Mutating a minibinder against bacterial transketolase

The target, from a bacterial transketolase: MESIARGSYILRDCEGTPELIIISSGSEIELAVYAAAQLGEEGKRVRVVSMPCTERFEKQDAVWRESVLPAAVRKRLVIEASIEGFWRGYAGLDGNVIGMSSFGESAPAAVLFGHFGFTRENALSTARGLLEN

The starting minibinder, 71 residues long: DEHNMSPEEARRLAAFKERTKRSGRRQMRRLGVSEEEIERQARKMDAAESREEAMEVLLQQVRFQRDFAAR

Predicted complex (target, then binder):
């Protein structure tokens, strides 16, 4: 798939310019879509971006990168169940990250997800907070 | 009151389902999903009888799209 080779793709979009972009690279994409769908029912414009490979994304030309993550949309939420700290760069100064704060554990995923707040409720609450600020 | 869906709630559910199907078709076509599979996914959304069911169908479709894109 060409979008996978480019490191990212728009999984769910809104009409017009997004007010918020939610980015996820893994199994937590359902949390991003849940939040985006609920906020869409409230009239908010939210884009969901899947980003399986940030390195490939960064190698794309600027026009393509801008089409996925327009600089004008400063409110961004990253939901990522890994300990790779560079995700803060994709959230920016006006965004937030729902992720593991330190080194990951070997515990079952369900235990780790609950422990770090990977829930539909937290994803929605965090996204709504960004839009209200 | 709380036991039956109001006419407004029914209209909102129908609108959510139609908007979600339209968005889903657009996105699945971009991924290269067959039209037969796209229609199968749309029929799952048509069958949803509540907001909770429609939301779960949407999330299952997202899982399908993610898995398809990873192939």
């Amino acid at each position: 798939m060409e979008s996978i080779a480019r490191g990212s793709y728009i999984l769910r979009d809104c009409e017009g310019t997004p007010e918020l972009i939610i980015i996820s690279s893994g199994s937590e994409i359902e949390l991003a879509v849940y939040a985006a769908a609920q906020l869409g029912e409230e009239g908010k414009r939210v884009r969901v971006v899947s980003m399986p490979c940030t390195e490939r994304f960064e190698k794309q030309d600027a026009v393509w990168r801008e089409s996925v993550l327009p600089a004008a949309v400063r409110k961004r939420l990253v939901i990522e169940a890994s300990i790779e700290g560079f995700w803060r760069g994709y959230a920016g100064l006006d965004g937030n990250v729902i992720g593991m704060s330190s080194f990951g554990e070997s515990a079952p995923a369900a235990v780790l997800f609950g422990h770090f707040g990977f829930t539909r409720e937290n994803a929605l609450s965090t996204a709504r907070g960004l839009l209200e600020n | 009151d709380e036991h039956n869906m109001s006419p407004e709630e029914a209209r909102r559910l129908a609108a959510f389902k139609e908007r979600t199907k339209r968005s889903g078709r657009r996105q699945m076509r971009r991924l290269g999903v067959s039209e037969e599979e796209i229609e199968r996914q749309a029929r799952k959304m048509d069958a949803a009888e509540s907001r909770e069911e429609a939301m779960e169908v949407l999330l299952q479709q997202v899982r399908f799209q993610r898995d398809f894109a990873a192939r």

The site combined a target helix bearing E30, V33, Y34, A37, Q38 and E41 with a strand running from Y9 to R12. Binder helix 3 lay along the target helix, while helix 1 reached the strand. All structures and affinity changes here were computer predictions, never measurements. Each variant was built on, and compared with, the best design so far, called the template.

1. With Q27->N, predicted affinity rose. On helix 1, glutamine had rested against target L11, whereas asparagine hydrogen-bonded to that residue's backbone. The shorter amide probably suited the spacing to the strand. Although binder A69 lost contact with target I4, this became the template.

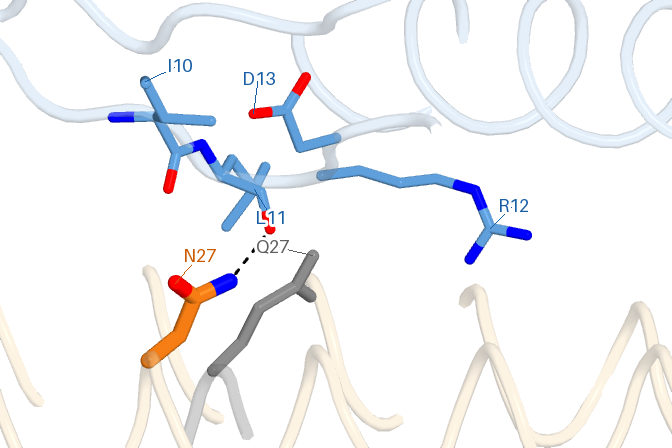
Q27->N beside target I10 to D13, with the old side chain gray, the new one orange and target residues blue. In every panel, a dashed line is a polar contact in that particular model; the text counts only contacts that most of the models share.

2. L58->M lowered predicted affinity. Leucine on helix 3 had met target V33; methionine reached A37 too, and binder R51 gained a salt bridge to target E41. These added contacts did not explain the decline, and leucine stayed.

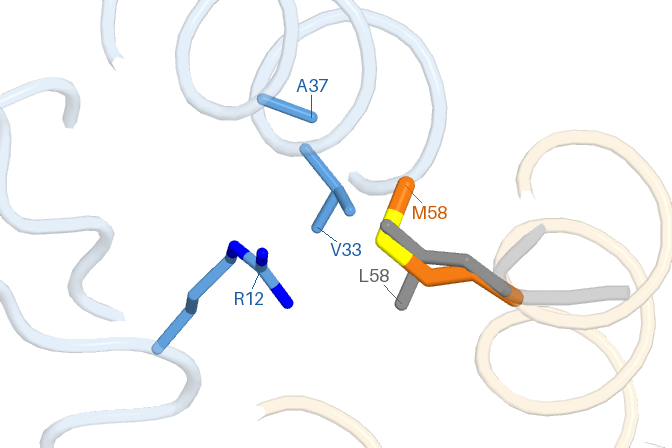
L58->M with target R12, V33 and A37.

3. Together, F16->N, M55->I and R66->Y sent predicted affinity sharply down, and no reliable pose emerged. In the template, F16 had leaned on target E41, M55 had covered Y34, A37 and Q38, and R66 had skimmed G26, S27 and I29. The damage could not be assigned to any one mutation.

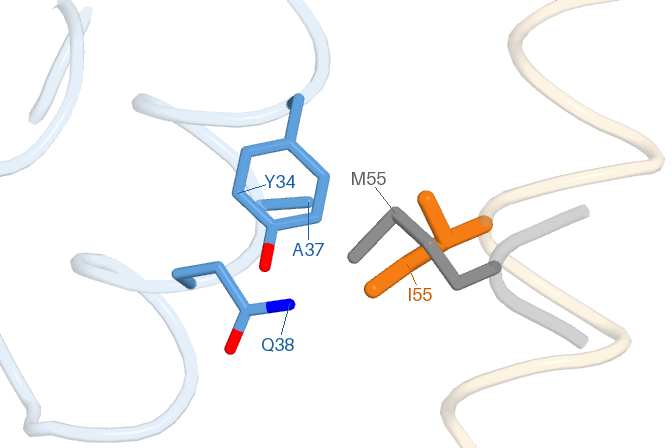
M55->I with target Y34, A37 and Q38.

4. Predicted affinity fell steeply with V62->M. Valine on helix 3 had nestled against target I29 and V33, but the variant could not be placed with confidence. A longer side chain may have been too much for that snug spot.

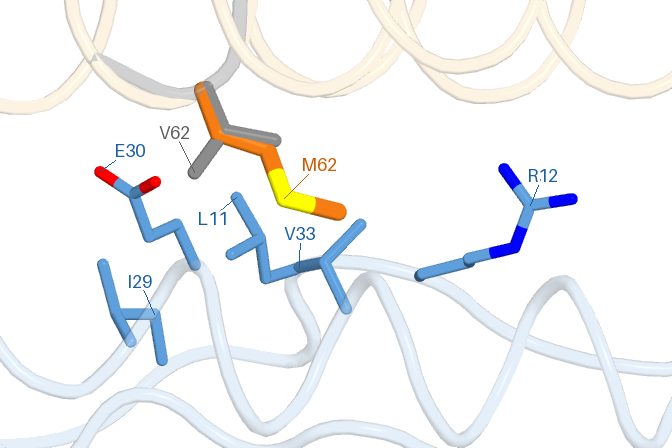
V62->M laid onto the earlier pose, with target I29, E30 and V33.

5. N27->Q with R30->A produced a large fall in predicted affinity and left the pose uncertain. N27 had bonded to the backbone of target L11, while R30 had only brushed S3 and I10. Since glutamine merely restored the starting residue, suspicion fell on the loss of arginine.

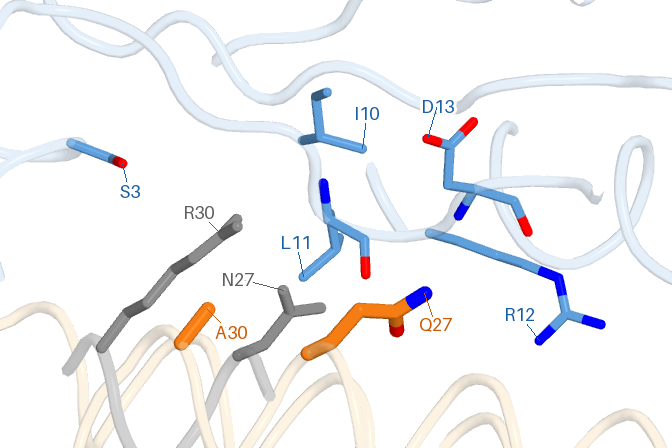
N27->Q and R30->A with target S3 and I10 to D13.

6. S23->D raised predicted affinity and was kept. Like serine, aspartate on helix 1 only grazed target L11, R12 and D13, though its negative charge plausibly complemented R12. Elsewhere, binder R66 settled against target S27 and hydrogen-bonded to its backbone.

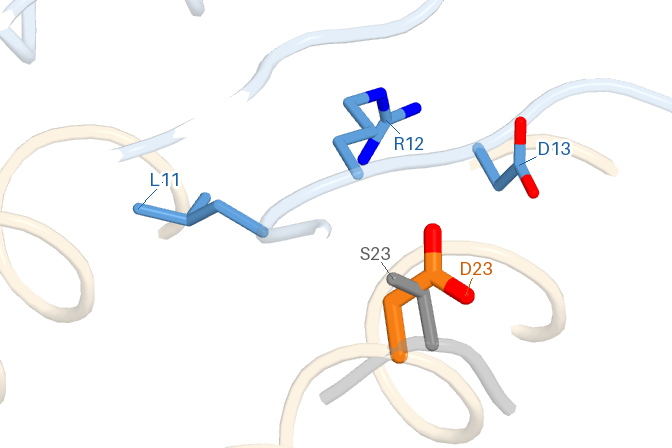
S23->D with target L11, R12 and D13.

7. The combination L31->F, R51->E and L59->Y cut predicted affinity heavily, with no dependable pose. L31 had touched target I4, R51 had bonded to Q38 and E41, and L59 had sat among E30, V33 and Y34. Either crowding by the rings or repulsion from target E41 could have contributed.

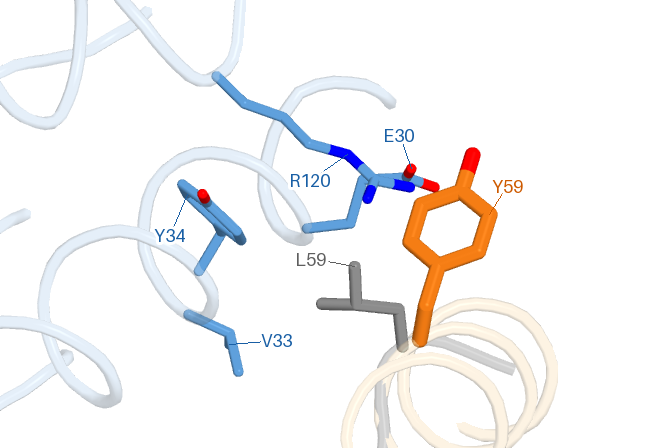
L59->Y laid onto the earlier pose, with target E30, V33, Y34 and R120.

8. After L58->D, predicted affinity plunged and the model found no convincing placement. Leucine had offered target V33 a nonpolar partner, and burying a charge there would likely be costly. As methionine had also lost ground, shape seemed to matter alongside hydrophobicity.

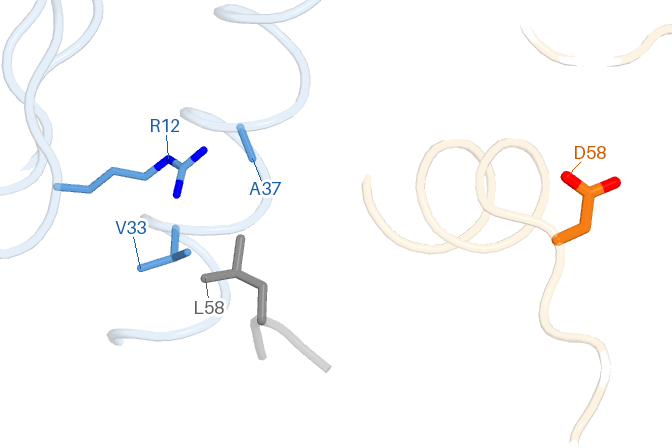
L58->D laid onto the earlier pose, with target R12, V33 and A37.

9. R30->F brought a steep drop in predicted affinity, and the pose became unreliable. In this template, the helix 1 arginine had contacted target S3, hydrogen-bonded to the backbone of I10 and made a main-chain bond with M1. A phenyl ring cannot donate hydrogen bonds, which may have been the problem.

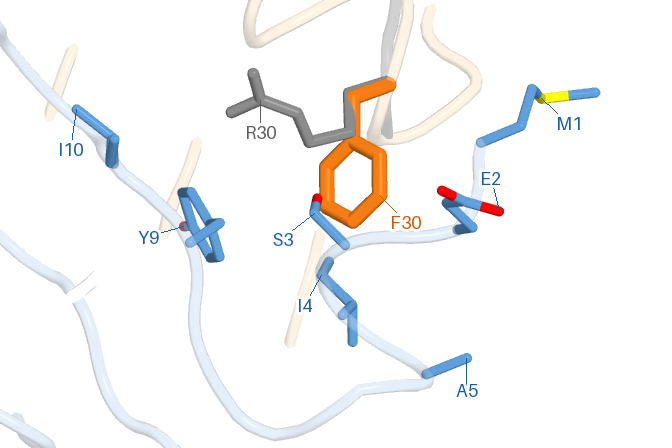
R30->F laid onto the earlier pose, with target M1, S3, Y9 and I10.

10. Predicted affinity dropped sharply for R19->M with R26->L. R19 had sat near the like charge of target R12, and methionine only skirted R12 and D13. R26 had bonded to the backbone of target I10, whereas leucine made no lasting contact. That lost bond was a plausible cause, though untested alone; binder V62 also left target I29.

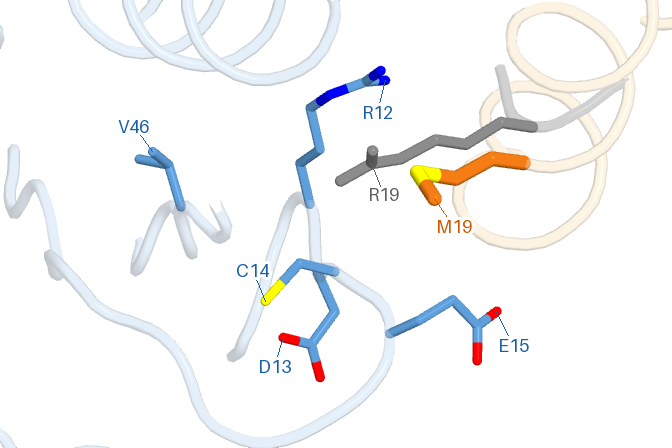
R19->M with target R12 to E15.

11. M45->I and Q65->M lifted predicted affinity, giving a new template. Position 45, on helix 2, stayed clear of the target, while M65 on helix 3 made a faint contact with target L11 that glutamine had lacked. Binder D23 and N27 gained packing with target R12 and Y9, respectively, although R30 lost its bond to target M1 and R66 its packing with S27. Neither mutation could be credited separately.

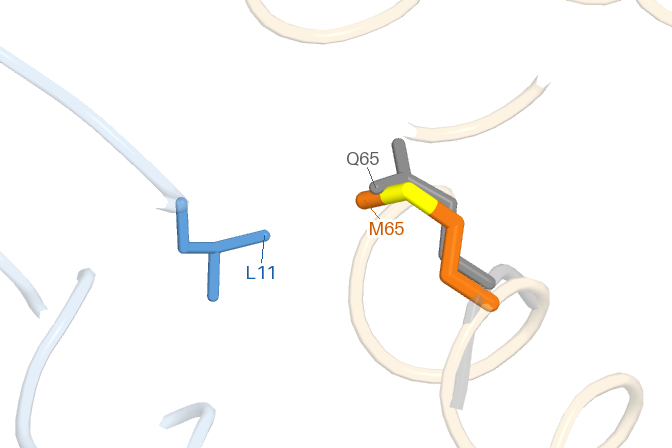
Q65->M with target L11.

12. Pairing F16->L with R30->E lowered predicted affinity greatly and yielded no trustworthy pose. F16 had spanned target A37 and E41, while R30 now only glanced off Y9. The result echoed the earlier replacements of R30, but the smaller residue at 16 could also have mattered.

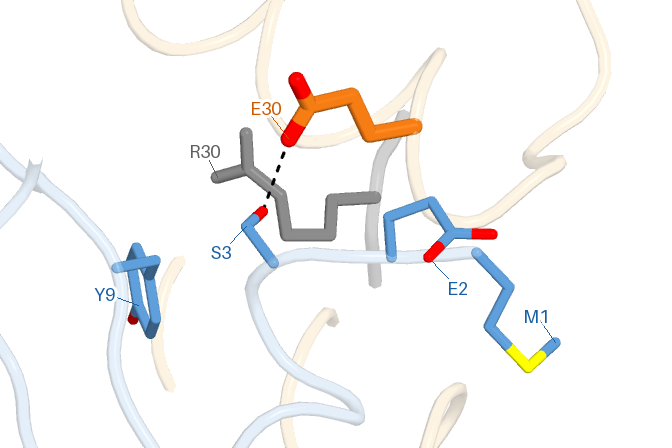
R30->E with target M1, E2, S3 and Y9.

13. R66->Y left predicted affinity essentially unchanged. Arginine had hovered near target G26, S27, I29 and E30; tyrosine lay more firmly on G26 and S27, while binder R63 lost its packing with target E30. The template kept arginine. This tolerance suggested that the fall in variant 3 came from positions 16 or 55.

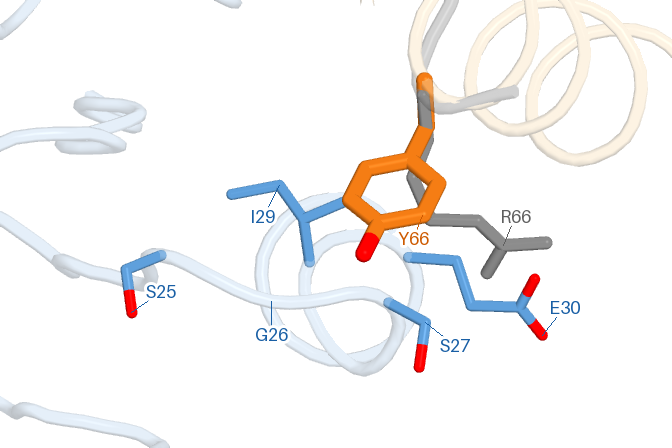
R66->Y with target G26, S27, I29 and E30.

14. L59->H caused a large fall in predicted affinity. Leucine had fitted against target E30, V33 and Y34, but histidine merely brushed S27, I29 and E30 as the binder shifted. Binder R12 gained a salt bridge to target E41, yet N27, R51 and M55 all lost packing. A polar ring apparently suited this patch poorly.

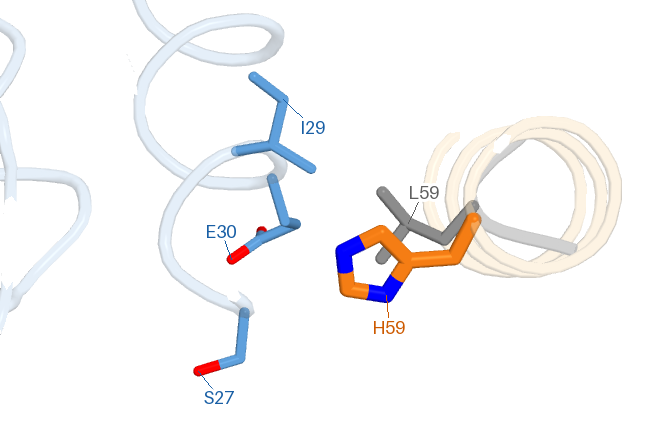
L59->H with target S27, I29 and E30, the old binder laid onto the new pose.

15. With M65->W, predicted affinity fell a long way. Tryptophan pressed more closely on target L11, and new bonds appeared, including a salt bridge from binder D23 to target R12. However, binder T20 and D23 lost hydrogen bonds to target R12 and D13, and N27 lost contact with Y9. The bulky ring may have disturbed helix 1's fit along the strand.

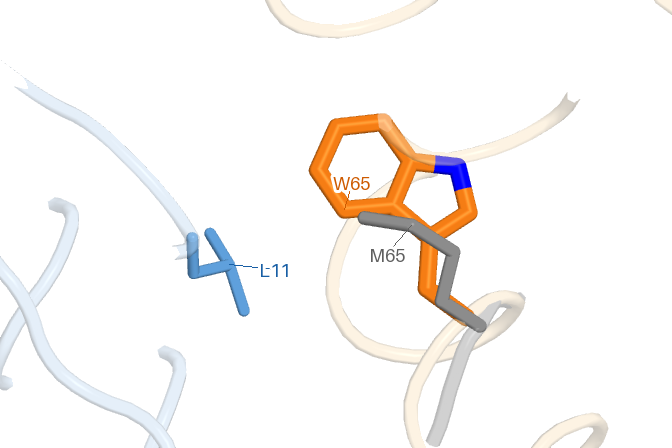
M65->W with target L11.

16. L59->V plus R63->W drove predicted affinity far down. Of leucine's target partners, valine retained only E30. R63 had formed a salt bridge with target E30, whereas tryptophan scarcely reached S27. The binder shifted, and N27 lost its bond to target L11. Either mutation might have loosened helix 3.

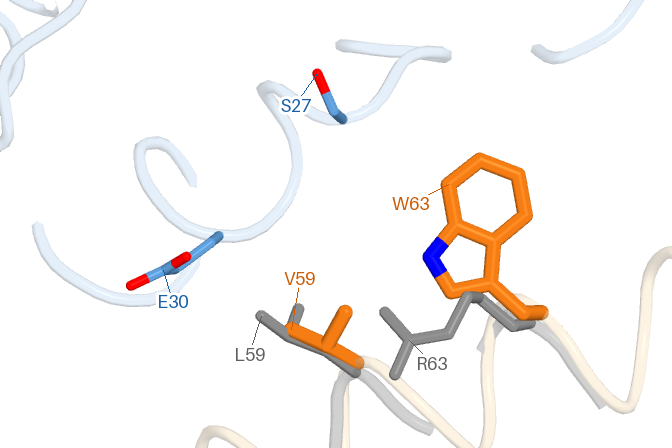
L59->V and R63->W with target S27 and E30, the old binder laid onto the new pose.

17. Under F16->Q, R26->I and L58->D, predicted affinity collapsed, and no credible pose remained. F16 had contacted target A37 and E41, R26 the backbone of I10, and L58 the side chain of V33. L58->D had been very damaging alone, so little could be learned about the other mutations.

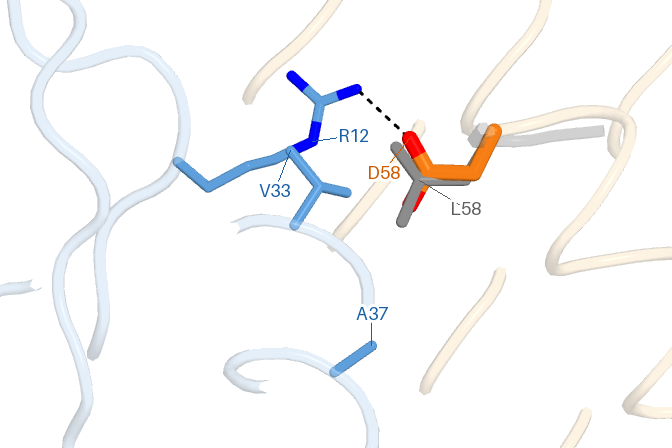
L58->D with target R12, V33 and A37.

18. D1->S, E2->L and R22->A increased predicted affinity and were adopted. Binder positions 1 and 2 made no steady target contact before or after. Alanine gave up R22's salt bridge to target E15, but binder R19 no longer sat unfavorably near the charge of target R12. Reduced repulsion may have helped, though no mutation was isolated.

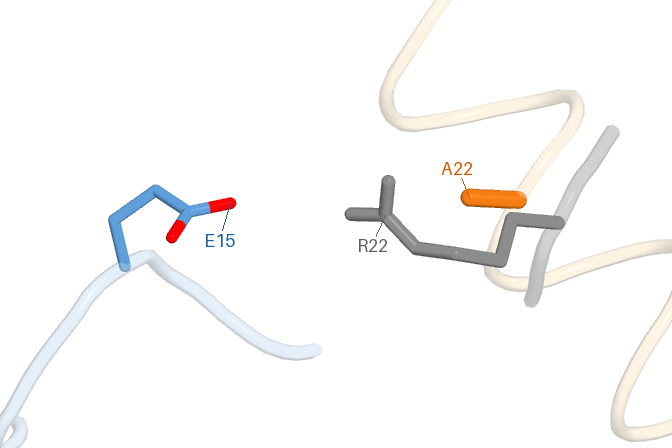
R22->A with target E15.

That variant was the best overall, with a confidently modelled interface and predicted affinity far above the start. It carried D1->S, E2->L, R22->A, S23->D, Q27->N, M45->I and Q65->M: SLHNMSPEEARRLAAFKERTKADGRRNMRRLGVSEEEIERQARKIDAAESREEAMEVLLQQVRFMRDFAAR

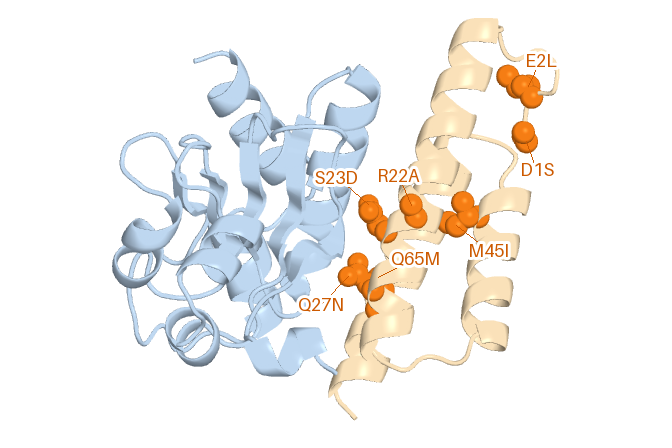
The final complex, with the target pale blue, the binder pale orange and side chains that differ from the start as orange spheres.

The predictions favored a binder that met this target in two ways. Against the target helix, they favored closely fitted nonpolar side chains: L58, L59 and V62 around target V33, with M55 and F16 beside target A37. Charged residues ringed this patch in the final model, with binder R51 pairing with target E41, E56 with R120, and R63 and R66 with E30, although position 66 also accepted tyrosine.

Along the target strand and adjoining loop, they favored polar partners: the short N27 and D23, with R26, bonding to the backbone of target I10, L11 and D13, while T20 engaged target R12 and R19 paired with E15. Binder R30 appeared worth keeping despite its variable contacts, since every variant lacking it fared much worse.

They disfavored methionine at 58 or 62, aspartate at 58, histidine at 59 and tryptophan at 65. Extra contacts alone were a poor guide, because several variants gained some while predicted affinity fell.